The starting design was a 66-residue minibinder that rested its sheet against the strands of sporulation protein YqfC from Eubacteriales. All structures and outcomes described here were computed, and none was tested by experiment.

Target sequence: MKKKEKLNDTVMGYCECPHIHLVGSSQCVVDGLKGIVEYSRDRIKINLGKYCLVVVGSMLCINEFSPEGAVIEGDILSVEYCSD

Starting binder: GARRIETEKKRGGRYMATIEADSLERAARRARRILDARGVRYRVFITKNAVVIFYYSAKGPIVLNV

Predicted structure:
Amino acid sequence: MKKKEKLNDTVMGYCECPHIHLVGSSQCVVDGLKGIVEYSRDRIKINLGKYCLVVVGSMLCINEFSPEGAVIEGDILSVEYCSD
Amino acid sequence: GARRIETEKKRGGRYMATIEADSLERAARRARRILDARGVRYRVFITKNAVVIFYYSAKGPIVLNV
């Protein structure tokens, strides 16, 4: 039983689970990037650890990144968590 | 070898390369060797279809002949 999973997996200052931050319909900022599973101009699927995030749209690309995060830009139609 | 290599310039000396190849693992390994030799910061992702690489280079894009 992992009853402290969130505390152990994140920094507890302004501690939060991996965040997905949407700026209008043009940017999706993620801060838990573990891997990129699919990468295309219509669909980006990324691994956040416990979940994958699927971003669907047009003219999608990853423009900025940090050691564990990225900014997905484009015309975003949907953002969806998935288990795989 | 790589069938297609595309590099896109981002802001502030950042670049993103996308490499399509018969062996994505081999392409990624060779790309890491090139980037290590240049001493730049980078991250390499092996995706379903391609190797995606983000790197920083103050001197412009780096040739990734993999």

Binder Phe45 lay against target Leu33, Gly35 and Ile36, binder Phe54 against target Ile36, Ile62 and Phe65, and binder Met16 against target Tyr39. In a binder loop, Thr47 touched target Ile36 and Lys48 made a backbone hydrogen bond with target Val37. Further polar links joined binder Lys10, Arg11 and Arg43 to target Asn63, Glu64 and the Pro67 backbone, respectively.

The first mutant, M16K, replaced the methionine on the binder's second strand that touched target Tyr39. Introducing it decreased the predicted affinity, and the starting design remained the running best. The mutant could not be placed reliably on the target, so its contacts were unknown. A charged amine may have been costly to bury where the nonpolar methionine had sat.

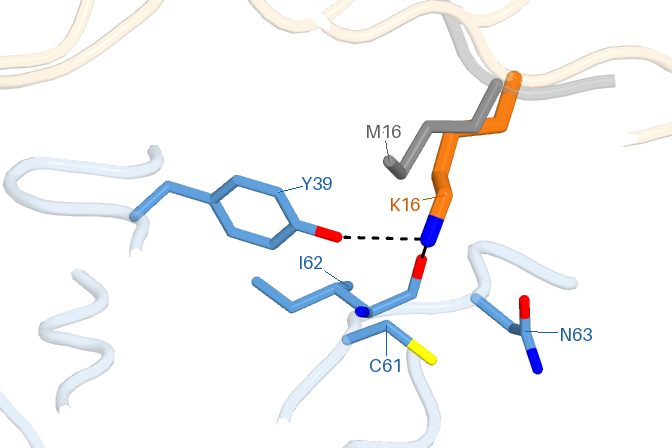
M16K is shown with target Tyr39, Cys61, Ile62 and Asn63, with the old side chain in gray, the new one in orange and target residues in blue. In every panel, a dashed line is a polar contact in that particular model; a bond that most other predictions lack is treated as absent in the text.

V52L lengthened a side chain on the binder's fourth strand that only grazed target Ile36. With it in place, modelled binding was stronger than for the running best, and the mutation was kept. Leu52 lay against both Ile36 and Tyr39 of the target, while binder Thr47 gained contact with target Val37. The extra carbon probably let leucine fill hydrophobic space beyond the reach of valine.

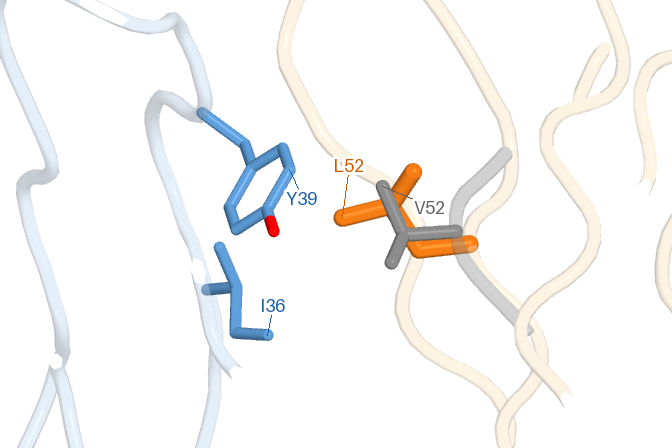
V52L is shown beside target Ile36 and Tyr39.

K10L+F45E+A50V altered the binder's first strand, third strand and a loop. Lys10 had hydrogen-bonded to target Asn63 and the Ile62 backbone, Phe45 had covered target Leu33, Gly35 and Ile36, and Ala50 had no stable partner. Against the running best, this mutant won on predicted affinity, and all three mutations were carried forward.

Leu10 now rested on target Asn63 and Val50 on target Tyr39, while Glu45 hydrogen-bonded to the target Ile36 backbone and touched Ile36 and Phe65. The binder also shifted, bringing its Glu8 into a salt bridge with target Arg41 and its Met16 onto target Cys61 and Ile62. Binder Arg11, Arg14 and Arg43 lost their respective links to target Glu64, Phe65 and Leu33. The new seating may have been more complementary, but this comparison could not apportion the gain.

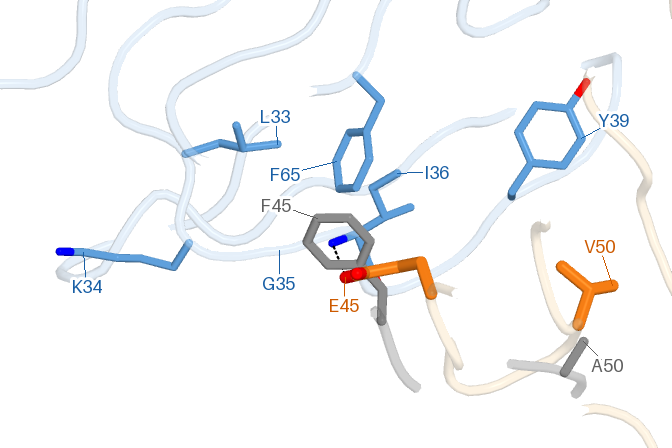
F45E and A50V are shown with target Leu33, Lys34, Gly35, Ile36, Tyr39 and Phe65.

R38K exchanged basic residues on the binder's first helix, where the arginine made no lasting target contact. Carrying it, the binder was essentially unchanged in computed binding, and the mutation was not adopted. Lys38 also stayed clear of the target, which probably explained the lack of effect.

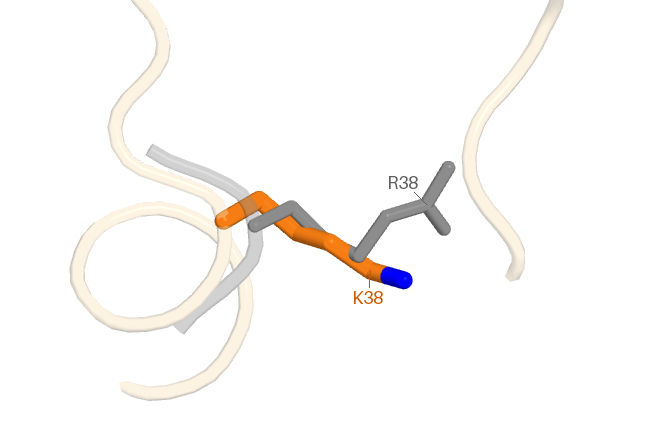
R38K is shown with no target residue near enough to draw.

M16F+R43W+T47Y put aromatic rings at three binder positions. Met16 had touched target Tyr39, Cys61 and Ile62, Arg43 target Phe65 and Pro67, and Thr47 target Ile36 and Val37. Introducing the set sharply decreased the predicted affinity, and it was discarded. No dependable arrangement of the complex emerged. The larger side chains may have crowded sites that were already filled, although no single mutation could be blamed.

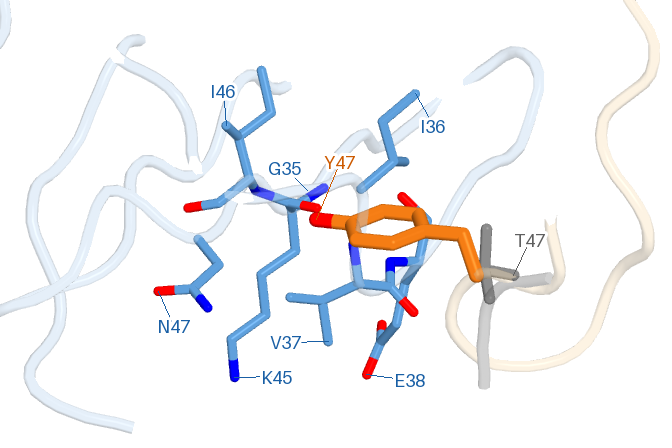
T47Y is overlaid on the earlier design's pose, near target residues including Ile36, Val37 and Glu38.

K48N changed the binder loop residue that leaned on target Val37 and shared a backbone hydrogen bond with it. With asparagine in place, binding was predicted to be stronger, and this mutant became the running best. Asn48 retained the hydrogen bond, which requires no particular side chain, but gave up the packing. The contacts did not explain the improvement.

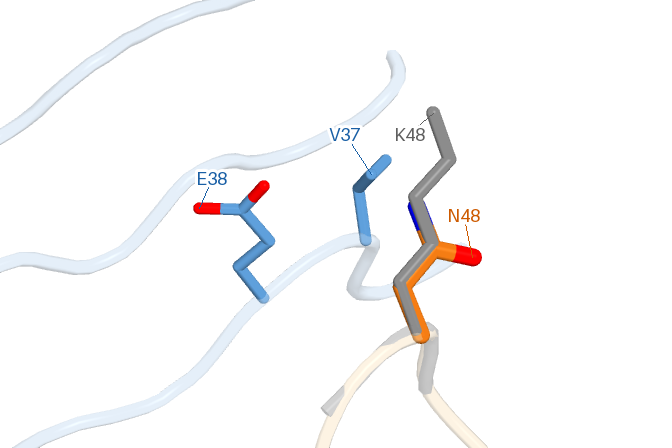
K48N is shown beside target Val37 and Glu38.

T18I replaced a threonine on the binder's second strand that lay against target Tyr39. The mutant roughly tied with the running best on computed affinity and was set aside. Ile18 touched the same tyrosine, suggesting that either branched side chain served there and that the hydroxyl mattered little.

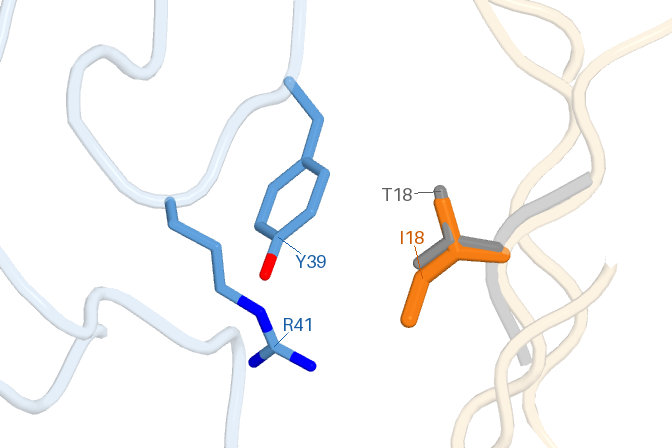
T18I is shown with target Tyr39 and Arg41.

I53V shortened a residue on the binder's fourth strand that had no persistent target contact. Carrying it, the binder was about level in predicted binding with the running best, which was retained. Val53 likewise had no partner, and binder Arg43 lost a contact with target Ser66 at no evident cost. Because side chains alternate sides along a strand, position 53 probably faced away from the surface used by binder Leu52 and Phe54.

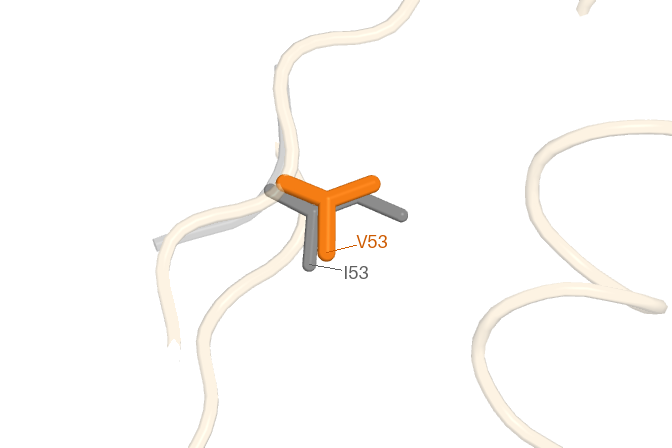
I53V is shown with no target residue within drawing distance.

E8W+V50M+F54V affected binder Glu8, which paired with target Arg41, binder Val50, which touched target Tyr39, and binder Phe54, which lay on target Ile62 and Phe65. Introducing these mutations greatly decreased the expected affinity, and none was kept. The binder's position became too uncertain to assign contacts. Removing the acidic partner, lengthening the loop side chain and shrinking the aromatic contact could each have contributed.

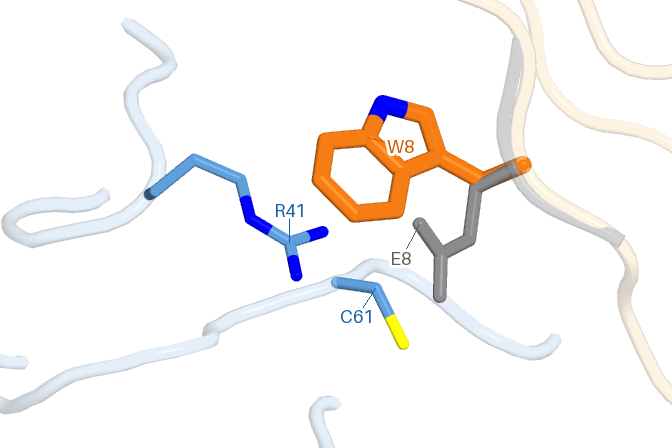
E8W is overlaid on the earlier design's pose, beside target Arg41 and Cys61.

R38K was then made in the binder containing Asn48, where Arg38 still lacked a target partner. With it in place, modelled binding was about the same as for the running best, and arginine stayed. Lys38 again made no stable contact, consistent with a conservative change outside the interface.

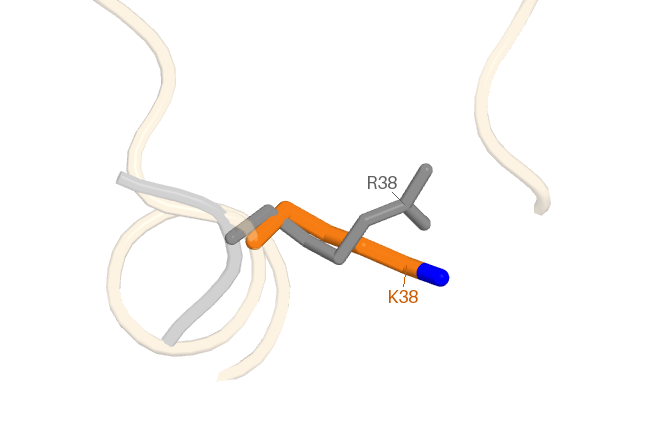
R38K is shown on the binder, with the target too distant to appear.

R11Q+R14K+R43Q replaced three arginines in the binder's sheet. Arg11 and Arg14 had formed salt bridges with target Glu73 and Glu64, respectively, and Arg43 had lain along target Phe65, Ser66 and Pro67. Against the running best, the mutant lost heavily on predicted affinity and was dropped. Gln11 only brushed target Asn63 and Glu64, Lys14 hydrogen-bonded to the target Phe65 backbone, and Gln43 scarcely reached the arginine's former partners. Binder Met16 also left target Cys61. The reach and charge of the arginines probably suited this partly acidic surface, though their individual roles were unresolved.

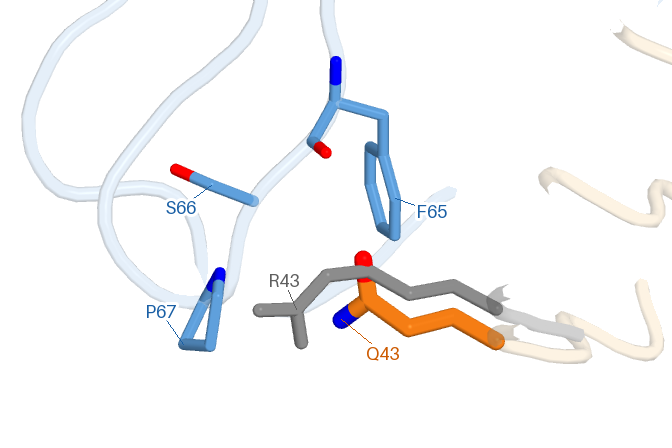
R43Q is shown with target Phe65, Ser66 and Pro67.

T18I+R30K+V63E combined the earlier mutation beside target Tyr39 with changes at binder Arg30, in the first helix, and binder Val63, in a loop, neither of which had a steady target partner. Carrying all three, the binder was improved in computed binding and became the running best. Ile18 still touched target Tyr39, while Lys30 and Glu63 stayed off the interface. T18I alone had been neutral, and the contacts offered no reason for the combined gain.

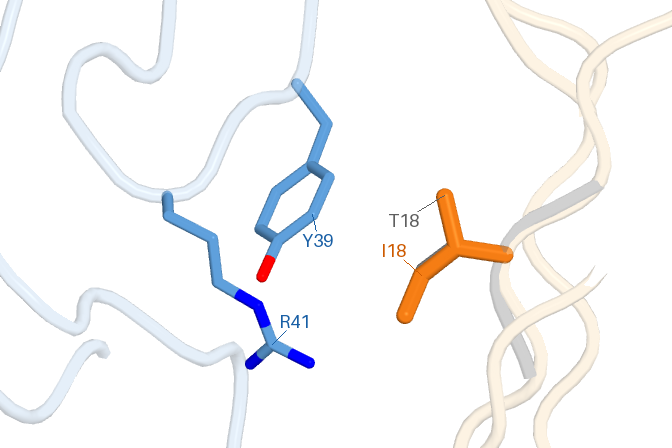
T18I is shown next to target Tyr39 and Arg41.

V50A restored the original alanine where the binder's loop valine touched target Tyr39. Introducing it greatly decreased the predicted affinity, so valine was retained. Ala50 made no lasting contact, binder Met16 lost target Cys61 and Ile62, and binder Arg14 lost a hydrogen bond to the target Asn63 backbone. This reversion isolated part of the earlier triple mutant and suggested that valine's contact with the ring helped seat the wider sheet.

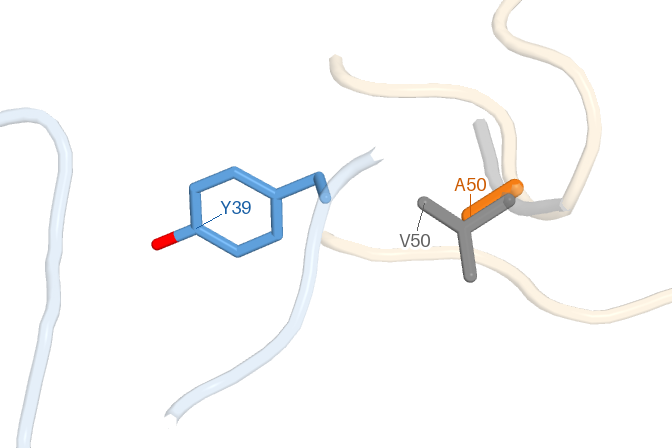
V50A is shown beside target Tyr39.

F54Y added a hydroxyl to the binder ring lying on target Ile62 and Phe65. With it in place, modelled binding was much weaker than for the running best, and phenylalanine stayed. Tyr54 kept only the Phe65 contact, and binder Arg11, Arg14 and Met16 lost their respective links to target Glu73, Asn63 and Cys61. The hydrophobic site probably lacked either room or a hydrogen-bonding partner for the hydroxyl.

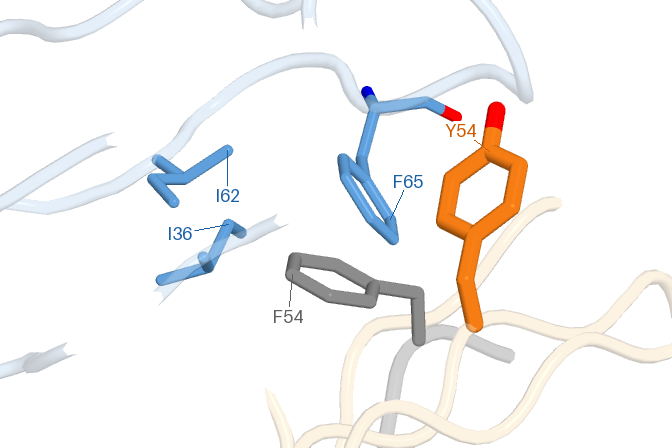
F54Y is shown with target Ile36, Ile62 and Phe65.

L10K returned lysine to the binder position where leucine rested on target Asn63. Against the running best, this mutant lost on predicted affinity and was not kept. Lys10 touched target Asn63 and hydrogen-bonded to it and to the Ile62 backbone, and binder Phe54 regained target Ile36. However, binder Arg11, Arg14 and Met16 again lost their links to target Glu73, Asn63 and Cys61. The added hydrogen bonds apparently did not repay these losses or the cost of partly desolvating a charge.

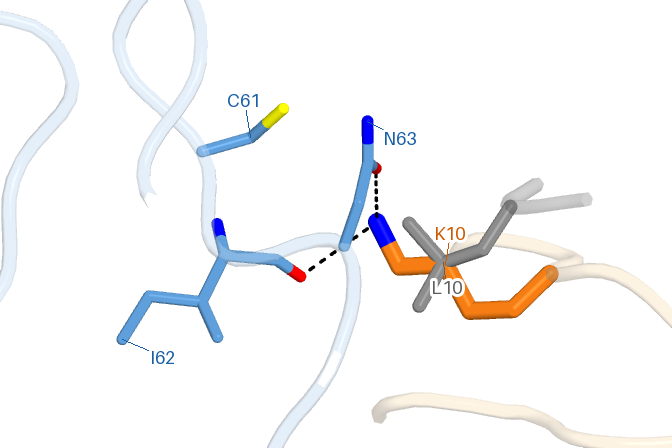
L10K is shown with target Cys61, Ile62 and Asn63.

L10R placed arginine at the same binder position, again replacing the leucine against target Asn63. Carrying it, the binder was severely impaired in computed binding, and leucine was retained. Arg10 still touched Asn63 but made neither of lysine's hydrogen bonds, and binder Arg14 lost its bond to the target Asn63 backbone. A long cationic side chain seemed ill suited here, with lysine perhaps recovering some of the cost through hydrogen bonding.

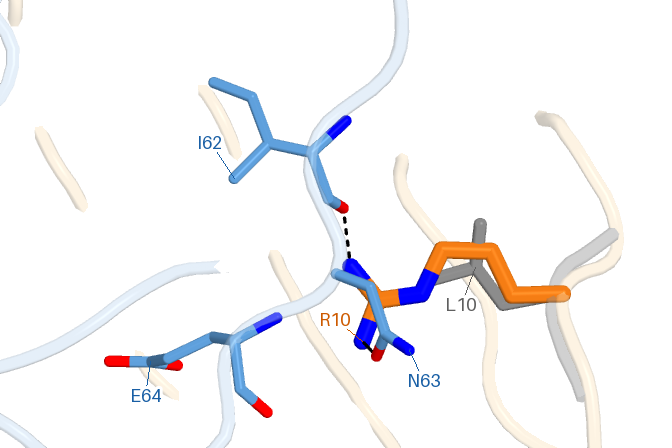
L10R is shown with target Ile62, Asn63 and Glu64.

The best design overall carried K10L+T18I+R30K+F45E+K48N+A50V+V52L+V63E. It was predicted to bind far better than the starting design, and its interface was modelled with confidence.

Final binder: GARRIETEKLRGGRYMAIIEADSLERAARKARRILDARGVRYRVEITNNVVLIFYYSAKGPIELNV

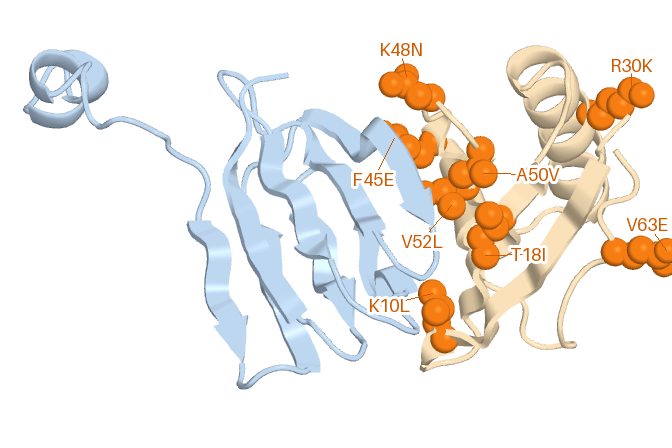
The final complex is shown with the target in pale blue, the binder in pale orange and side chains that differ from the start as orange spheres.

The predictions favored a binder that covered the target's strands with closely fitted nonpolar side chains. Binder Leu52 spanned target Ile36 and Tyr39, binder Val50 and Met16 also met Tyr39, and binder Phe54 lay on target Ile62 and Phe65. Leucine was preferred at binder position 10, even opposite the polar target Asn63, whereas position 18 accepted threonine or isoleucine.

Around this core, the favored design hydrogen-bonded to the target backbone through binder Arg14, Glu45, Asn48 and Asn49. It paired binder Glu6 and Glu8 with target Arg41 and binder Arg11 with target Glu73, and laid binder Arg43 on target Phe65 and Pro67. Of these polar positions, only 48 was varied alone, with asparagine preferred over lysine. The predictions argued against lysine at binder position 16, lysine or arginine at 10, alanine at 50 and tyrosine at 54, as well as adding several bulky rings together or replacing the interface arginines as a group.